Client: What is the target, and where does the binder sit on it?

Consultant: It is a NADAR domain-containing protein from an unclassified Weaselvirus, possibly just one domain. The binder, a nanobody, covers loops and helices where acidic and hydrophobic side chains mix.

Client: Here is the target: MFRKENFFLSNFYPARVEYEGKVYETSEHAFQAAKTLDEDEREWVRLADGPKEAKARGRKVTLRPDWDERIATKQMAKILKSKFSDPELREKLLATGGKTLIEGNYWHDNKWGVCLCEKCPGEGTNTLGMILSMIRMMIKNAS

And the starting nanobody: DVQLQASGGGSVQAGGSLRLSCVASQNILSINSMGWYRQVPGSQRERVALILGRSTSYAGSVEGRFTISRDNAKNSIYLQMNNLKPEDSAVYYCRAFYRKIYWGQGTQVTVSS

This is the structural model for those sequences.
Amino acid sequence: MFRKENFFLSNFYPARVEYEGKVYETSEHAFQAAKTLDEDEREWVRLADGPKEAKARGRKVTLRPDWDERIATKQMAKILKSKFSDPELREKLLATGGKTLIEGNYWHDNKWGVCLCEKCPGEGTNTLGMILSMIRMMIKNAS
Amino acid sequence: DVQLQASGGGSVQAGGSLRLSCVASQNILSINSMGWYRQVPGSQRERVALILGRSTSYAGSVEGRFTISRDNAKNSIYLQMNNLKPEDSAVYYCRAFYRKIYWGQGTQVTVSS
Repeated sequence: MFRKENFFLSNFYPARVEYEGKVYETSEHAFQAAKTLDEDEREWVRLADGPKEAKARGRKVTLRPDWDERIATKQMAKILKSKFSDPELREKLLATGGKTLIEGNYWHDNKWGVCLCEKCPGEGTNTLGMILSMIRMMIKNAS
Repeated sequence: DVQLQASGGGSVQAGGSLRLSCVASQNILSINSMGWYRQVPGSQRERVALILGRSTSYAGSVEGRFTISRDNAKNSIYLQMNNLKPEDSAVYYCRAFYRKIYWGQGTQVTVSS
């Protein structure tokens, strides 16, 4: 779970993300902006006051015509590669060693994480944790 | 690390103006974003204004009255506050985001009726 000492793994963690020529204050801002091709909507999301507001705005954008699970995963991977290009965050990611990285939640997100509520007993695909683990491995192999 | 020094606070009557300044210890062109926040005792800091690249954004309560600006040669940002109201009274903080968040010391703004 991405809390306390592991909060840096969360998309809500303040981190510089460069995505398609613009800088974002969190990976959540960048991901929500990636859902639309409309430059005004992208800027609206980018300027959101914190990642909660970015997420709220991202639910209101005009979804790009090709938006699906595959494209979303591809954009998240690009975004997180940029986030973990920061030397301090890179070092923190490596320090997790071989631990399984799981994004736990209680709001039924079984794509990006694993919902821990009683109705969703461990059925999530944990795509965020999988991408983070892949980036960690890529960083290890490059050194 | 980025060090931020804010100044320009003070007391003013409603309808008046103040200009806050914030000087950064390093080149502000390399800083991802800068902004102004304010805090009333017992409340969370709220964002008042943001500069992110060439874009600016304002809280609805100050839009049209406050203007954030940047002077790259002086490594500074400013907040021009016009038509001040008693509800604008707060401690104002400069914030910079350069890989992580840095805060300046607060500067008190007091608007009396």

Consultant: Numbering runs sequentially along each chain, without an antibody scheme. The site includes the target's P14 to R16, V23, E25, E43, R46, L47, D49 and D86. Structures and binding outcomes alike are computed, not measured.

Client: In your opinion, does N32E push the nanobody's affinity up or down?

Consultant: Up, in the prediction. This CDR1 residue still rests against the target's R16 and V23, but its hydrogen bond to R16 becomes a salt bridge. Pairing opposite charges probably explains the gain. This mutant becomes the baseline.

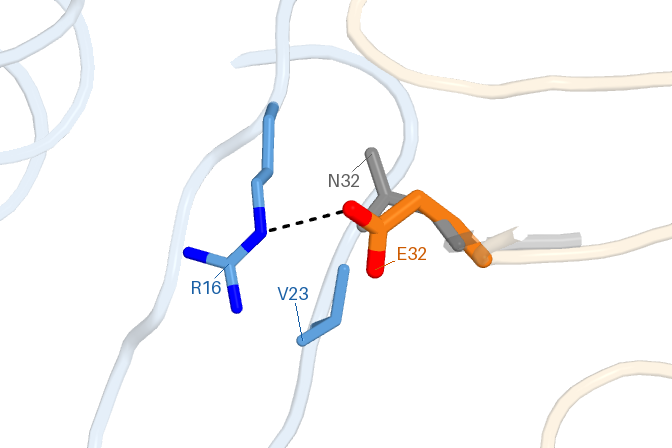
N32E beside target R16 and V23, with the old side chain gray, the new one orange and target residues blue. Only one of the repeated predictions is pictured each time, with dashes for its possible hydrogen bonds; the discussion ignores those that don't recur across predictions.

Client: Is binding lost with S57D?

Consultant: No, predicted binding is preserved. The CDR2 serine lies against target L47, whereas aspartate only grazes it, so that contact seems to matter little. The baseline stays.

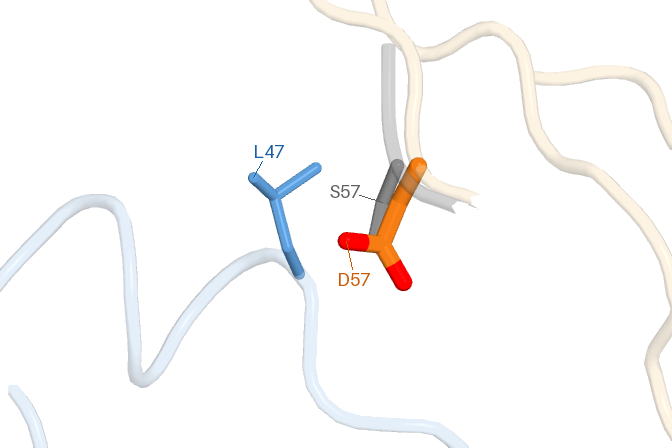
S57D beside target L47.

Client: Is the mutant with L50M and R95I worse at binding than the baseline?

Consultant: Yes, far worse in the prediction, with no reliable placement on the target. L50 in CDR2 hardly reaches target E25 and L47, while R95 in CDR3 forms a salt bridge with E25. Isoleucine cannot supply that charge, making it the likelier cause, though this pair cannot establish that.

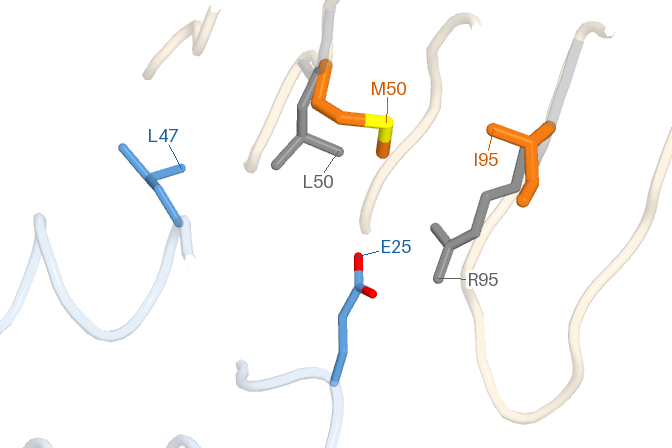
L50M and R95I near target E25 and L47, laid onto the baseline's pose.

Client: What happens to affinity when S57R is introduced?

Consultant: Predicted affinity falls. Arginine keeps the contact with target L47 but approaches a target arginine, coincidentally also numbered R57. Repulsion would explain why a positive charge hurts here while aspartate is tolerated.

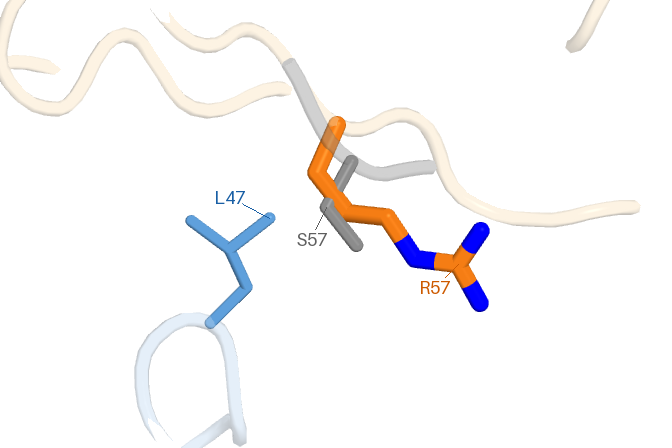
S57R beside target L47.

Client: Explain what S57D with F97R does to binding.

Consultant: It severely impairs predicted binding, leaving no trustworthy pose. S57D alone is neutral, so suspicion falls on F97R. The CDR3 phenylalanine lies across target P14, A15, R16 and E25; arginine would remove that ring and bring positive charge near R16.

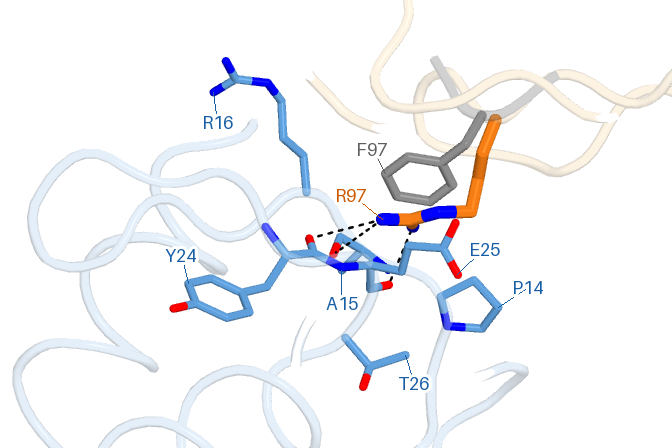
F97R with target P14, A15, R16, Y24, E25 and T26.

Client: True or false: S55K with R99N strengthens binding.

Consultant: False; predicted binding gets much weaker. In CDR2, lysine keeps S55's contact with target L47 but loses its hydrogen bond to E43. In CDR3, asparagine gives up R99's salt bridge to target D86. The baseline's K100 bridge to target E88 also goes, as does E32's packing against R16. Either mutation could be responsible.

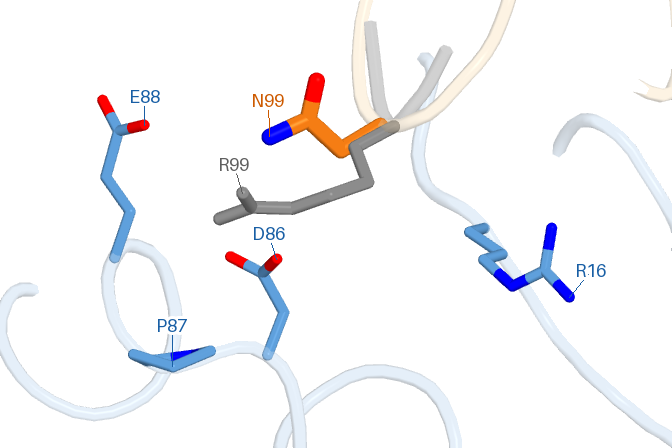
R99N with target R16, D86, P87 and E88.

Client: Would you expect L50E with R99A to move affinity up or down?

Consultant: Sharply down, with no dependable complex predicted. Alanine cannot replace R99's bridge to target D86, and glutamate at 50 would put negative charge near target E25. Both are plausible liabilities, and their effects cannot be separated.

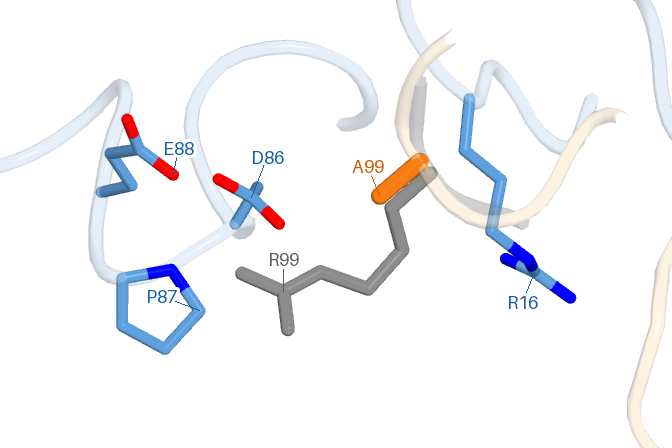
R99A with target R16, D86, P87 and E88, laid onto the baseline's pose.

Client: Does K100Y cost any binding?

Consultant: No, modelled binding is comparable. Tyrosine trades this CDR3 lysine's salt bridge with target E88 for a hydrogen bond. The binder's R99 picks up a bridge to E88 and its L52 backbone bonds to target R46, while E32 and F97 stop packing against R16. These shifts may cancel out. The baseline stays.

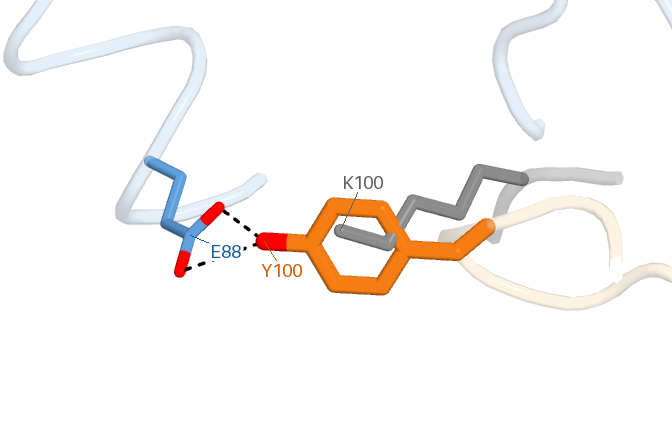
K100Y beside target E88.

Client: Is the E32T mutant a worse binder than the baseline?

Consultant: No, they are predicted to be comparable. Threonine only brushes target R16 and V23, losing the salt bridge, and K100's bridge to target E88 disappears too. A new hydrogen bond from S55 to target R46 may compensate. So glutamate at 32 appears dispensable, although it remains in the baseline.

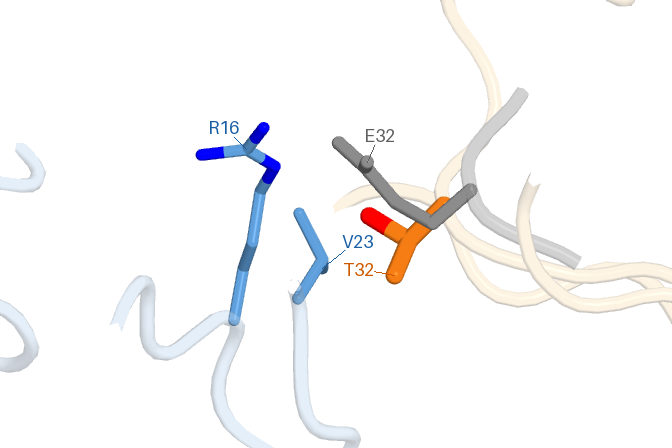
E32T beside target R16 and V23.

Client: What happens to affinity with R95N and R99S together?

Consultant: Predicted affinity falls steeply, and no convincing pose emerges. Both CDR3 arginines give way to short, neutral side chains unable to form the salt bridges to target E25 and D86. That suggests at least one bridge is important, without showing which.

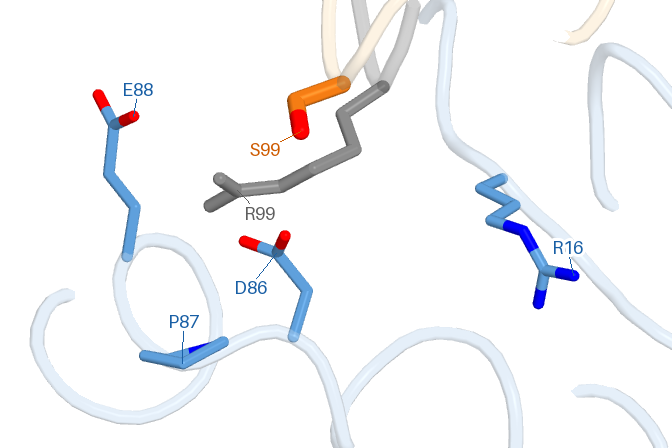
R99S with target R16, D86, P87 and E88, laid onto the baseline's pose.

Client: Explain what L50M does on its own.

Consultant: It leaves predicted binding about unchanged. Like leucine, methionine scarcely meets target E25 and L47, and a new hydrogen bond from the binder's Y37 to target D49 brings no evident benefit. It is not kept, but it points to R95I as the trouble in their earlier pairing.

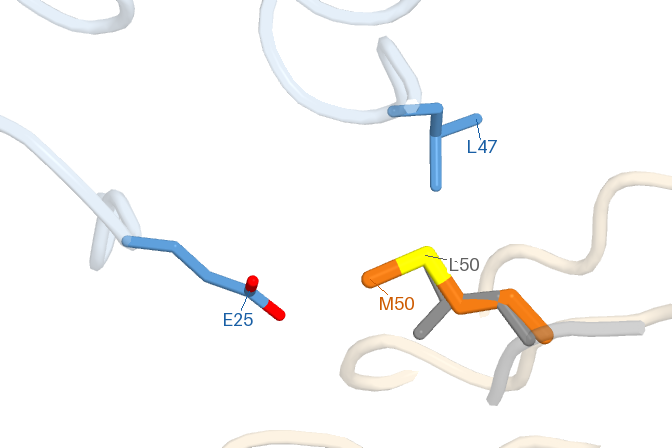
L50M near target E25 and L47.

Client: True or false: L50F with I101R improves binding.

Consultant: False; binding is predicted to weaken. Phenylalanine fits more closely against target E25 and L47, and arginine retains the CDR3 isoleucine's contact with P14, but K100 loses its bridge to target E88. A ring beside a carboxylate or a charge beside proline could each be unfavorable; the contacts do not settle it.

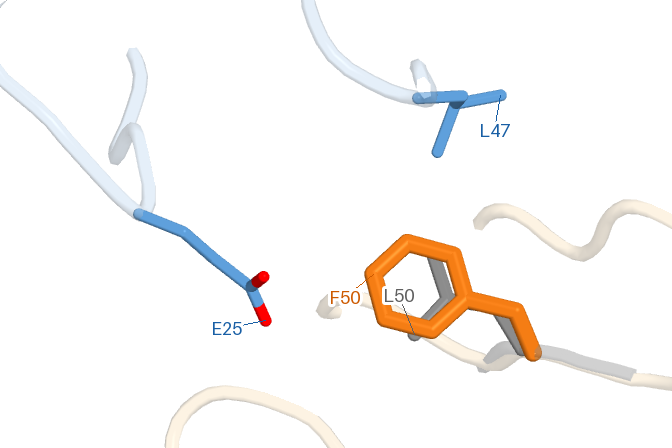
L50F beside target E25 and L47.

Client: What is your view of L52Q: affinity up or down?

Consultant: Down, as modelled. This CDR2 leucine nestles against target R46 and L47. Glutamine keeps R46 and hydrogen-bonds to the backbone of target V23, but leaves L47. The polar bond apparently does not repay the lost hydrophobic contact.

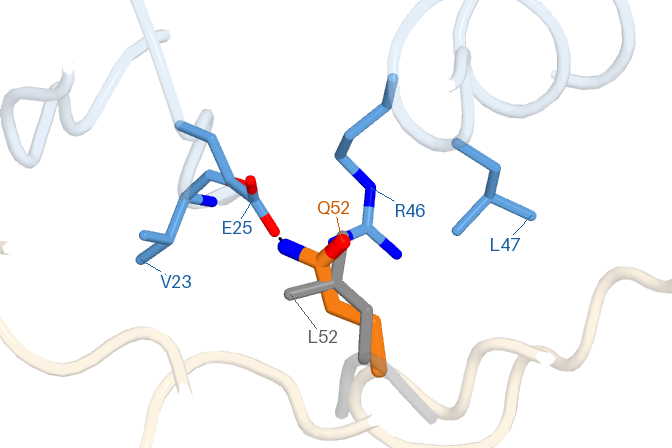
L52Q with target V23, E25, R46 and L47.

Client: Is binding lost with F97N?

Consultant: Yes, predicted binding declines greatly. Asparagine leaves target R16 and only skims P14, A15 and E25. The binder's E32 packing and K100 bridge also go, and new contacts from S33, L52 and S55 do not rescue it. As with arginine here, losing the broad aromatic surface seems costly.

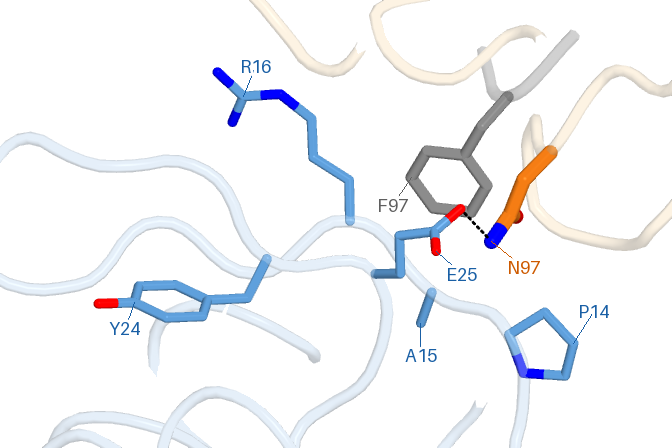
F97N with target P14, A15, R16, Y24 and E25.

Client: Does the S33Y mutant bind worse than the baseline?

Consultant: Yes, far worse by prediction. The CDR1 serine hydrogen-bonds to target E25. Tyrosine instead bonds to E25's backbone and presses against Y24 and E25, while the binder's E32 stops packing on R16. Despite the added contact, the ring may be too bulky for this spot.

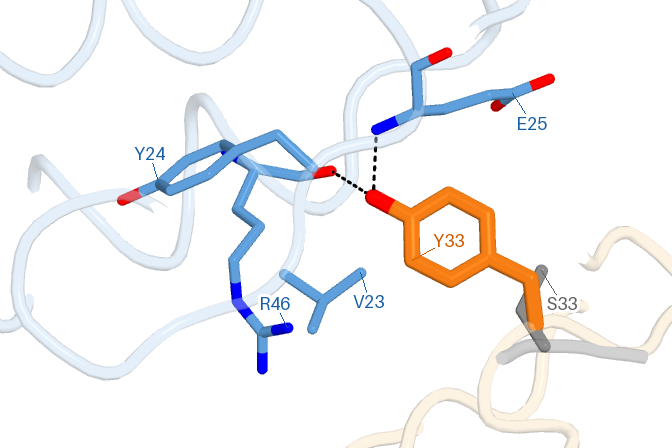
S33Y with target V23, Y24, E25 and R46.

Client: What happens to affinity when S33N and K100R are introduced?

Consultant: Predicted affinity rises. Asparagine keeps the hydrogen bond to target E25 and adds packing against it, while arginine preserves the bridge to E88. The binder's framework R47 gains a salt bridge to E25, and both S55 and the L52 backbone bond to target R46. E32 loses its packing on R16 and V23, and F97 its packing on E25. The richer polar network may explain the gain, but neither mutation can be credited alone. Both enter the baseline.

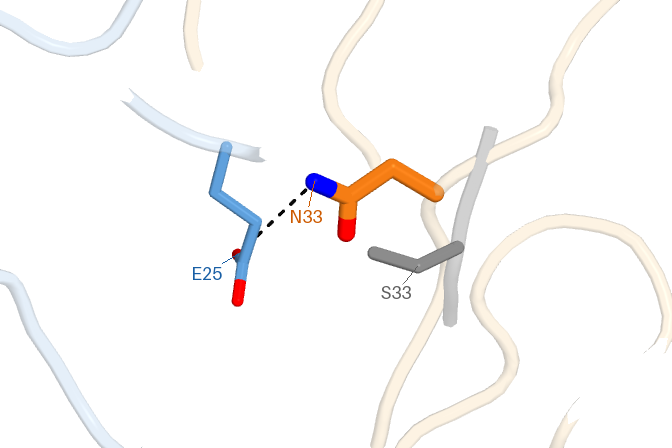
S33N beside target E25.

Client: Which design comes out best overall?

Consultant: That one, carrying N32E, S33N and K100R. It has a confidently modelled interface and is predicted to bind better than the starting nanobody.

Its sequence is: DVQLQASGGGSVQAGGSLRLSCVASQNILSIENMGWYRQVPGSQRERVALILGRSTSYAGSVEGRFTISRDNAKNSIYLQMNNLKPEDSAVYYCRAFYRRIYWGQGTQVTVSS

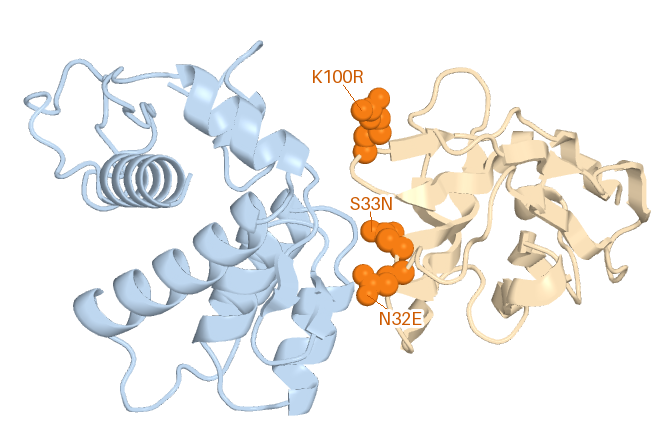
The final complex, with the target pale blue, the binder pale orange and side chains that differ from the start as orange spheres.

Client: So what does this target want from a binder?

Consultant: The predictions favor hydrophobic contacts supported by complementary charges. On the binder, keep aromatic F97 against the target's P14 to R16 loop and hydrophobic L52 against R46 and L47. Keep arginines at 95 and 99, facing target E25 and D86, though the evidence for these comes only from double mutants.

Around them, the predictions favor a compact hydrogen-bonding residue at 33, and the best design has glutamate at 32 facing target R16, serine at 55 bonding to E43 and R46, and arginine at 100 facing E88. Positions 32 and 100 tolerate some neutral replacements, and 50 accepts methionine.

Avoid a bulky ring at 33, positive charge at 57, polar replacements at 52 or 97, and stripping the CDR3 arginines. Extra contacts alone do not ensure better predicted binding.